The target was a bacterial SnoaL-like domain-containing protein.

Target sequence: MIEREQIIESYFESWINKNNVILRKIFDPDIIYSECYGPEYHGLHAIESWFEDWNKRGTVFVWSIKQFIHQGNLTAVEWYFKCEYEAEVGEFDGVSLIEFNNDNLIVNLKEFQSKIPHYYPYK

Starting minibinder sequence: RRYTTSELNAIGAERMDANIEELGLNDKQQTRFLLIVLRLQYPRFRALRARSVGGTFSDAQVEEYRAMLREVFREAREEYYAQ

Structure prediction before any mutation:
């Protein structure tokens, strides 16, 4: 579990630092990555291409972890995210549901977003 | 000339490969070592990037990056073998 948390932390930091070196060490070659915006990437090479292409047009400012929840080979990570992509700001809370294999490689990752700011709807 | 983040990352990757070979690390050990290196490197690299111009780096900043990597890898070796 500690190694899996370190893997996730380093993965998030890779986006903030635009540094792809960890990707080939943490993703299974046949990874399925479902991005909260809708795109789904099949295979490590697709993720590497996405990382390179996205970082030509965007910058991740913040991807901070709020908590981890572990069960078997699954880890849920709650986070806050802020970026700029093609001059548009993206900012939201979210959760990633991450499945590891027995070698601690990520085989499936699904992202879910929650709109911010949260507000009290009653006056 | 100006250097990109990708070019700096390539310099870091070369140093990582040299350390792996010198230390004789197997695949699992490489991942554990890399996690330490990146945790130590990321704050320092973020500070360097904050001083970049248009996301690019001068010759002087590349030399600063090389010096930072030397320190990071020295510290990472110490931490790795203390575990």
């Amino acid at each position: 579990m500690i190694e899996r948390e370190q893997i996730i932390e380093s993965y998030f930091e890779s986006w903030i630092n635009k540094n792809n070196v960890i990707l080939r060490k943490i993703f299974d070659p046949d990874i399925i990555y479902s991005e909260c915006y809708g795109p789904e990437y099949h295979g490590l090479h697709a993720i590497e291409s996405w990382f390179e292409d996205w970082n030509k047009r965007g910058t991740v400012f913040v991807w901070s972890i709020k908590q981890f929840i572990h069960q078997g080979n699954l880890t849920a990570v709650e986070w806050y995210f802020k970026c700029e992509y093609e001059a548009e700001v993206g900012e939201f809370d979210g959760v990633s549901l991450i499945e590891f294999n027995n070698d601690n490689l990520i085989v499936n990752l699904k992202e879910f977003q929650s709109k911010i700011p949260h507000y009290y709807p009653y006056k | 000339r100006r250097y990109t983040t990708s070019e700096l990352n390539a310099i870091g990757a070369e140093r990582m490969d040299a350390n792996i070979e010198e230390l004789g690390l197997n695949d699992k050990q490489q991942t554990r070592f890399l996690l330490i290196v990146l945790r130590l490197q990321y704050p320092r690299f973020r500070a360097l990037r904050a001083r970049s111009v248009g996301g690019t780096f001068s010759d002087a900043q590349v030399e600063e990056y090389r010096a930072m990597l030397r320190e990071v890898f020295r510290e990472a070796r110490e931490e790795y073998y203390a575990q």

The structures and outcomes described here were all predicted by computation, and none was measured experimentally.

## Design 1: positions 5 and 49

The first design placed lysine and isoleucine in place of the binder's Thr5 and Arg49, respectively, and was predicted to bind far more weakly than the start. Thr5 had rested against target Lys18, and Arg49 had hydrogen-bonded to the backbone of target Ile16, which an isoleucine side chain cannot do. The variant could not be positioned reliably, and neither substitution could be blamed alone. The start remained the running best.

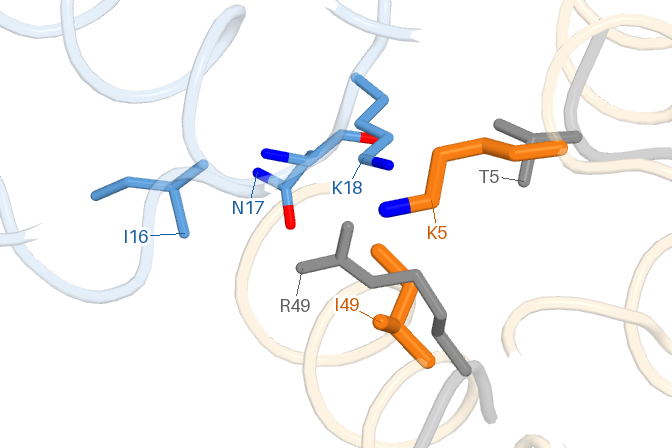
Lysine and isoleucine in place of Thr5 and Arg49, with target Ile16, Asn17 and Lys18; old side chains are gray, new ones orange and target residues blue. Dashes in these pictures mark polar contacts in a single prediction; the description keeps to bonds found in a majority of the models.

## Design 2: positions 27 and 28

For threonine in place of Asp27 with arginine in place of Lys28, the prediction was much better binding. Neither original residue had a steady partner on the target, nor did Thr27, but Arg28 formed a salt bridge with target Glu3 and lay against target Asp103. Elsewhere, binder Thr31 gained contact with target Ile7. Both arginine's reach and the removal of a negative charge may have suited this acidic patch. The design became the running best.

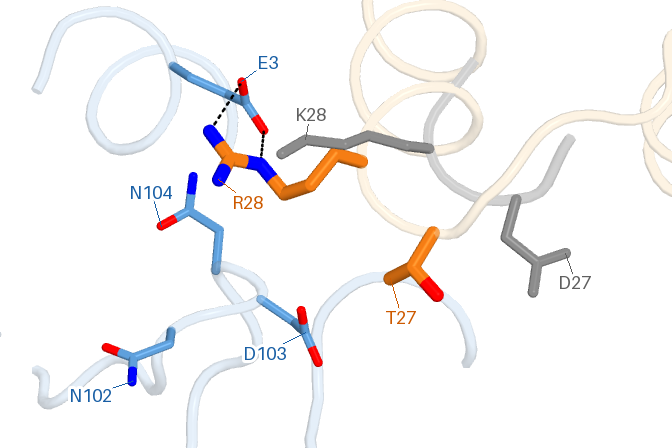
Threonine and arginine in place of Asp27 and Lys28, with target Glu3, Asn102, Asp103 and Asn104.

## Design 3: position 9

On this prediction, proline in place of Asn9 would make binding far weaker. Asn9 had hydrogen-bonded to the backbone of target Lys18 and nestled against Asn19 and Asn20 in the same loop, whereas proline only grazed target Val21. Proline cannot donate that hydrogen bond and may also have distorted the binder's first helix. Asn9 was retained.

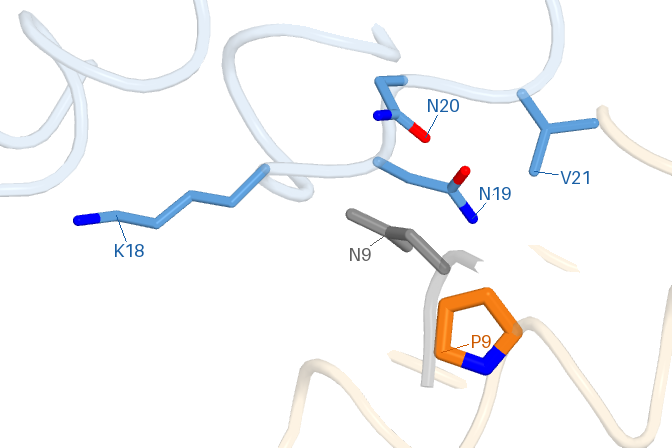
Proline in place of Asn9, with the target loop from Lys18 to Val21.

## Design 4: positions 41 and 49

Isoleucine in place of Gln41, with lysine in place of Arg49, made the modelled binding worse. Ile41 lost the glutamine's hydrogen bond to target Asn19. Lys49 kept a hydrogen bond to the backbone of target Asn17 but gave up the arginine's packing against that residue and its neighbor Lys18. Either loss could have mattered, and neither substitution was kept.

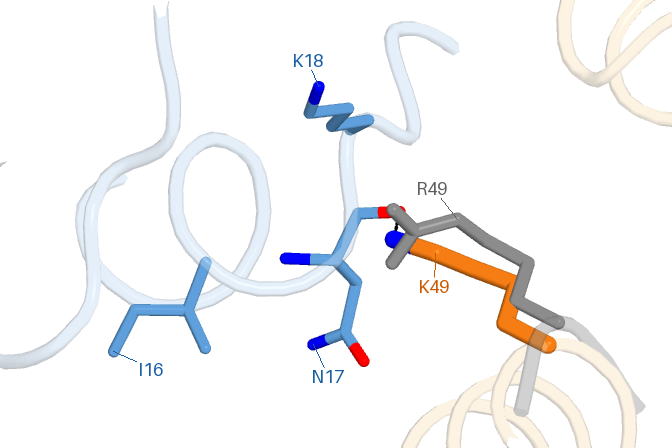
Lysine in place of Arg49, with target Ile16, Asn17 and Lys18.

## Design 5: position 9

Isoleucine was evaluated in place of Asn9, and this binder was predicted to bind far more weakly than the running best. It still touched target Asn19, but lost target Asn20 and the hydrogen bond to the target's Lys18 backbone. Since isoleucine fits a helix much better than proline, the result suggested that the asparagine's amide itself mattered. The substitution was set aside.

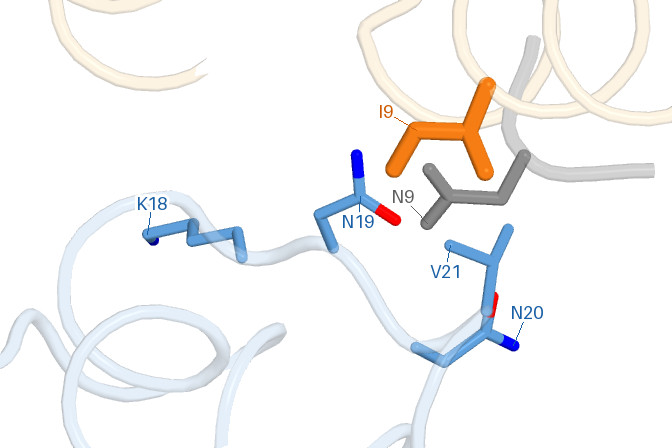
Isoleucine in place of Asn9, with target Lys18, Asn19, Asn20 and Val21.

## Design 6: position 38

For histidine in place of Leu38, the expectation was better binding. Leucine had packed against target Val21 and Ile22. Histidine kept the Ile22 contact, reached target Ser10 and hydrogen-bonded to target Glu13. A ring able both to pack and to hydrogen-bond plausibly suited this partly polar surface. Other contacts shifted too: binder Ser6 gained a hydrogen bond to target Glu52, while Arg28 lost its salt bridge. This design became the running best.

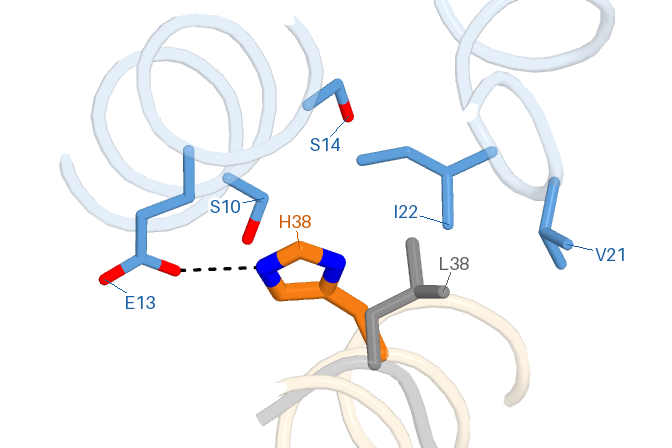
Histidine in place of Leu38, with target Ser10, Glu13, Val21 and Ile22.

## Design 7: positions 16 and 46

By this prediction, leucine in place of Met16 and alanine in place of Arg46 would make binding stronger. Methionine had touched only target Val21, whereas leucine also covered the adjacent Ile22. Position 46 merely brushed target Asn17 before and after. The contacts pointed to improved nonpolar packing, although the two substitutions were not tested separately. Both were carried into the new running best.

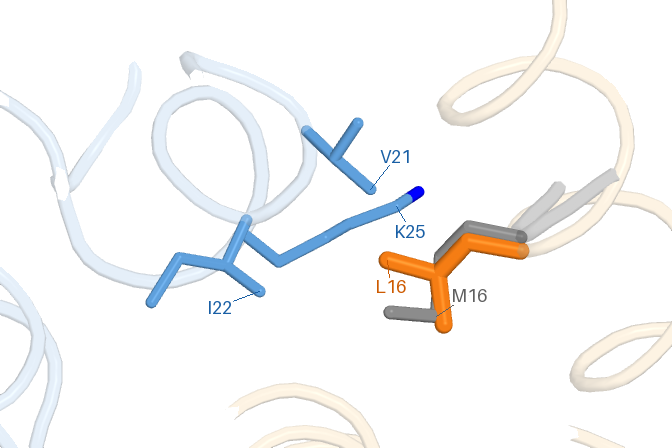
Leucine in place of Met16, with target Val21, Ile22 and Lys25.

## Design 8: positions 17 and 34

Leucine in place of Asp17, with methionine in place of Leu34, made the computed binding far worse. Asp17 had formed salt bridges with target Arg24 and Lys25, and Leu34 had sat against target Ile22, Lys25 and Ile26. No dependable arrangement of the complex emerged. Lost charge pairing was a plausible cause, though altered packing could have contributed. Both substitutions were dropped.

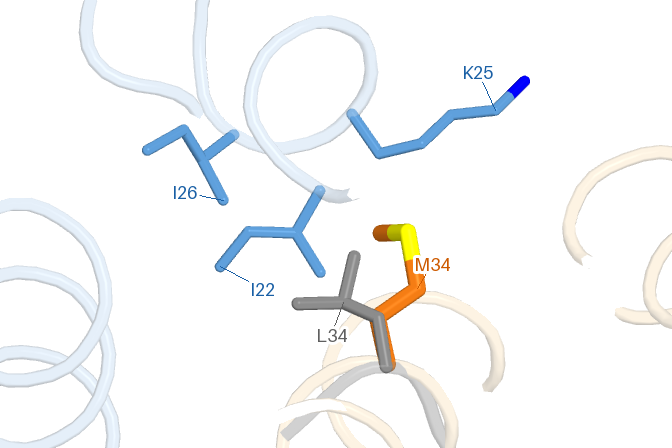
Methionine in place of Leu34, overlaid on the earlier design's pose, with target Ile22, Lys25 and Ile26.

## Design 9: position 5

With isoleucine in place of Thr5, the binder was predicted to bind about as strongly as the running best. Both branched side chains leaned on target Lys18, suggesting that the threonine's hydroxyl added little to this contact. The running best kept Thr5.

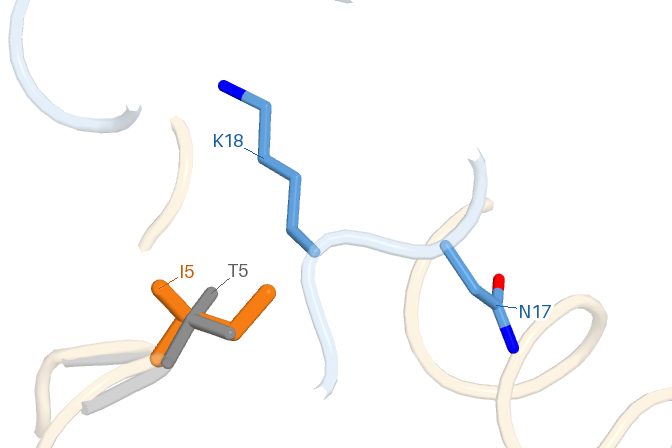
Isoleucine in place of Thr5, with target Asn17 and Lys18.

## Design 10: positions 27 and 65

The forecast for tyrosine in place of Thr27 with phenylalanine in place of Tyr65 was much worse binding. In the running best, Thr27 lay against target Asp103 and Leu105; tyrosine kept only the first contact. Phe65, in the binder's third helix, lost a faint touch with target Asn19 and Val21. These modest changes did not clearly explain so large a decline, and the pair was discarded.

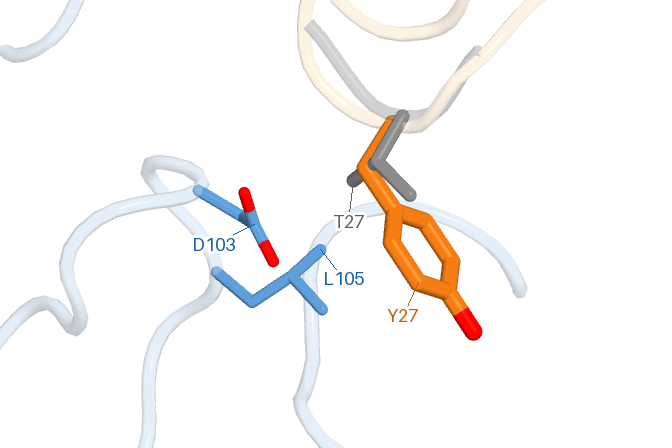
Tyrosine in place of Thr27, with target Asp103 and Leu105.

## Design 11: positions 31 and 41

As modelled, leucine in place of Thr31 and glycine in place of Gln41 would make binding weaker. Leu31 stayed against target Ile7 but exchanged target Glu3 for Asn104. Glycine gave up the hydrogen bond to target Asn19 and may have loosened the binder's second helix. That bond had also vanished in design 4, but neither design isolated its contribution. The running best was unchanged.

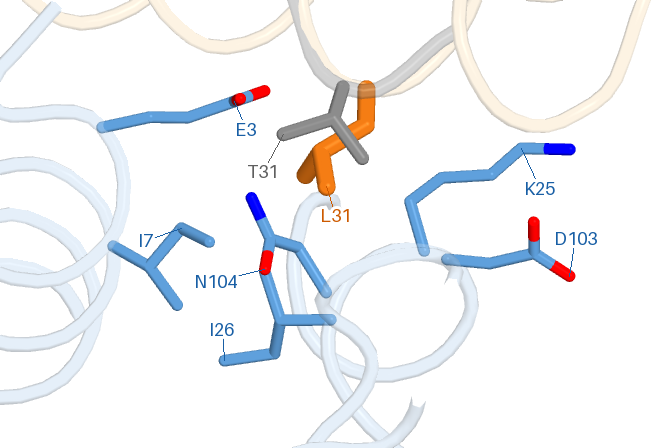
Leucine in place of Thr31, with target Glu3, Ile7 and Asn104.

## Design 12: position 42

Arginine in place of Tyr42 made the predicted binding far worse. Tyrosine had lain across target Glu13 and Asn17, with its backbone hydrogen-bonded to the latter. Arginine gained a salt bridge to that glutamate but lost the asparagine contacts, and binder His38 no longer packed against target Glu13. The new charge pair apparently could not replace the aromatic ring's fit, and Tyr42 stayed.

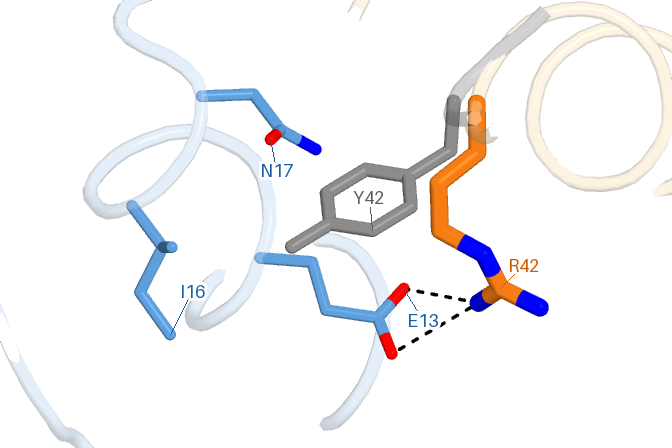
Arginine in place of Tyr42, with target Glu13, Ile16 and Asn17.

## Design 13: positions 32 and 34

Glutamine was evaluated in place of both Arg32 and Leu34, giving a binder expected to bind far more weakly than the running best. Arg32 had only skimmed target Glu3, whereas Leu34 had engaged target Ile22, Lys25 and Ile26. The variant had no trustworthy placement on the target. A polar amide on that largely nonpolar patch seemed the likelier cause, though this remained an inference. Neither substitution was kept.

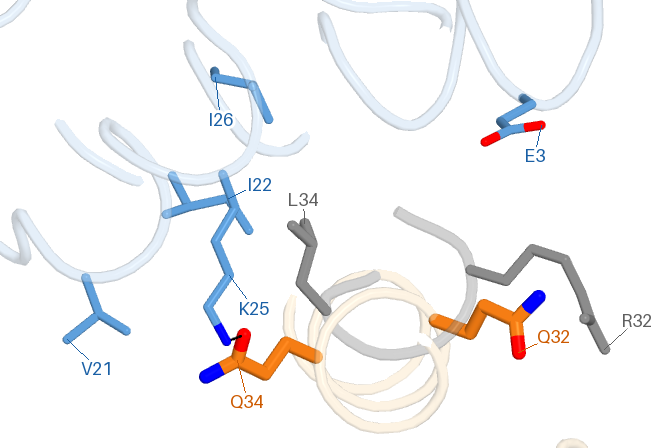
Glutamine in place of Arg32 and Leu34, with target Glu3, Ile22, Lys25 and Ile26.

## Design 14: position 46

For tyrosine in place of Ala46, the prediction was essentially no change in binding. The ring made fuller contact with target Asn17 than alanine had, but with no evident benefit, as might happen at the edge of an interface. Ala46 remained in the running best.

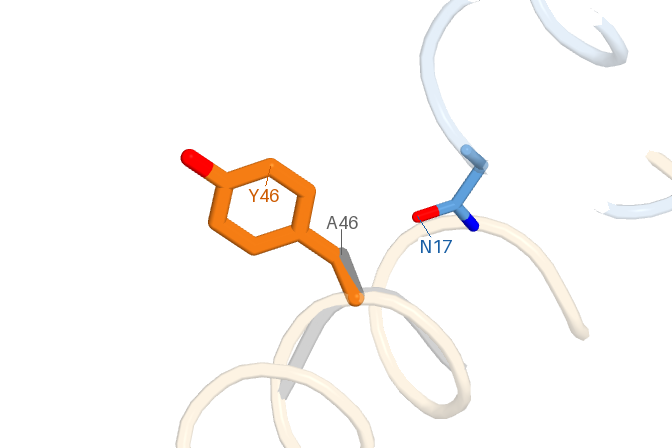
Tyrosine in place of Ala46, with target Asn17.

## Design 15: positions 12 and 42

On this prediction, alanine in place of Gly12 and lysine in place of Tyr42 would make binding far weaker. Position 12 hardly reached target Val21 in either form. Lys42, like the earlier arginine, formed a salt bridge with target Glu13 and lost target Asn17. The parallel implicated the missing tyrosine without ruling out an effect of Ala12. Both substitutions were set aside.

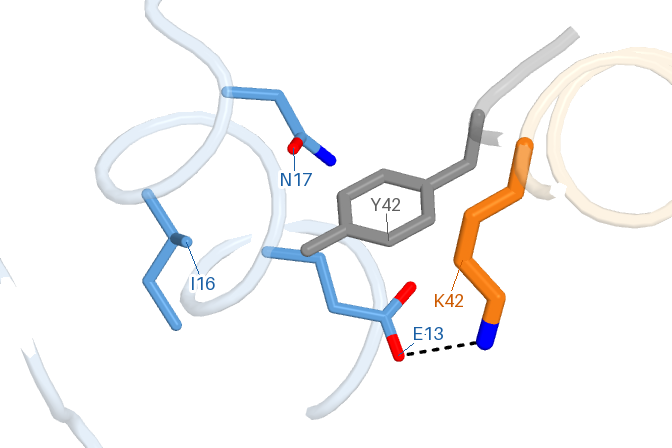
Lysine in place of Tyr42, with target Glu13, Ile16 and Asn17.

## Design 16: position 35

Phenylalanine in place of Leu35 made the computed binding much worse. The ring kept leucine's contacts with target Gln6 and Ile7 and added target Glu3. Although hydrogen bonds appeared elsewhere, binder Leu16, Ile20 and Thr27 parted from target Ile22, Lys25 and Asp103, respectively. The extra bulk may have changed how the helices were seated. Leu35 was retained.

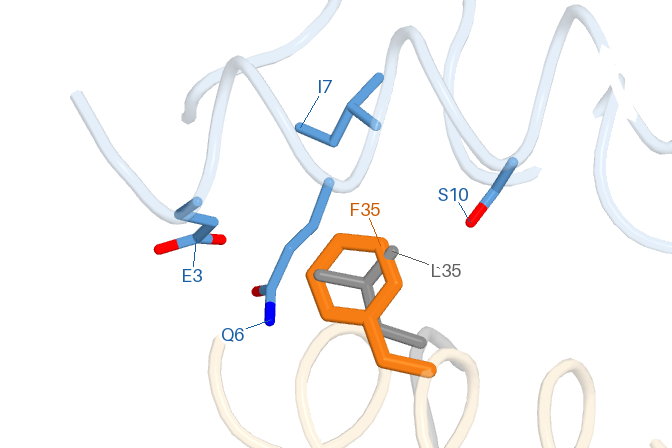
Phenylalanine in place of Leu35, with target Glu3, Gln6, Ile7 and Ser10.

## Design 17: positions 9 and 31

With leucine in place of Asn9 and serine in place of Thr31, the binder was predicted to bind far more weakly than the running best. Asn9 had held the target loop from Lys18 to Asn20, and Thr31 had rested on target Glu3 and Ile7. The new complex was too uncertain for contacts to be assigned. Earlier results made the loss of Asn9 a likely cause, though serine may have contributed. Neither was carried forward.

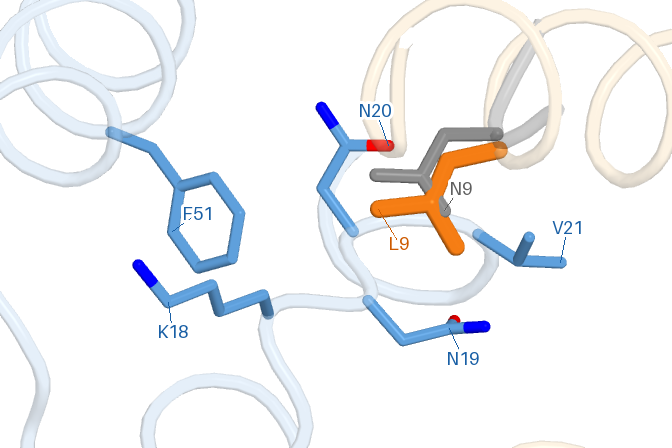
Leucine in place of Asn9, overlaid on the earlier design's pose, with target Lys18 to Val21 and Phe51.

## What the predictions favored

Design 7 ranked best in the series and was predicted to bind far better than the start. It carried leucine in place of Met16, threonine in place of Asp27, arginine in place of Lys28, histidine in place of Leu38 and alanine in place of Arg46.

Its sequence was: RRYTTSELNAIGAERLDANIEELGLNTRQQTRFLLIVHRLQYPRFAALRARSVGGTFSDAQVEEYRAMLREVFREAREEYYAQ

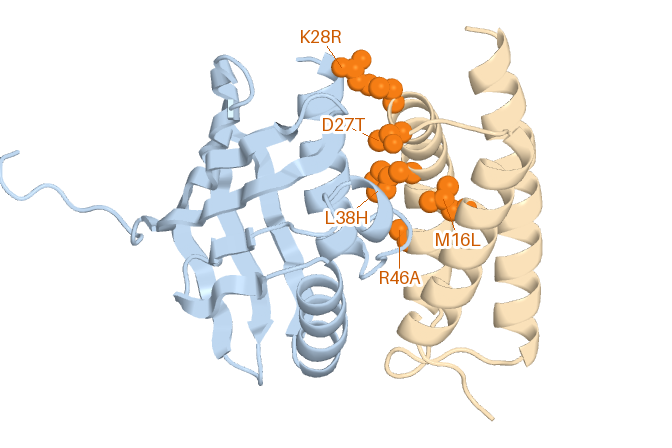
The whole final complex, with the target pale blue, the binder pale orange and side chains that differ from the start as orange spheres.

The predictions favored moderately sized nonpolar side chains at the core of the interface: binder Leu16 and Leu34 around target Ile22, and binder Leu35 against target Ile7. Beside them, they favored a hydrogen-bonding histidine at position 38, facing target Glu13, and a tyrosine at 42, spanning target Glu13 and Asn17. The clearest polar preference was for binder Asn9, bonded to the backbone of target Lys18. Paired substitutions gave less direct support to binder Asp17 opposite target Arg24 and Lys25, binder Thr27 and Arg28 near target Asp103, and binder Gln41 and Arg49 along target Ile16 to Asn19.

Binder positions 5 and 46 tolerated the single substitutions tried. The predictions argued against replacing Asn9 with a nonpolar residue, trading Tyr42 for a flexible positive side chain, enlarging Leu35 to phenylalanine and, less certainly, disturbing Leu34. An added salt bridge or a larger contact did not by itself ensure better predicted binding.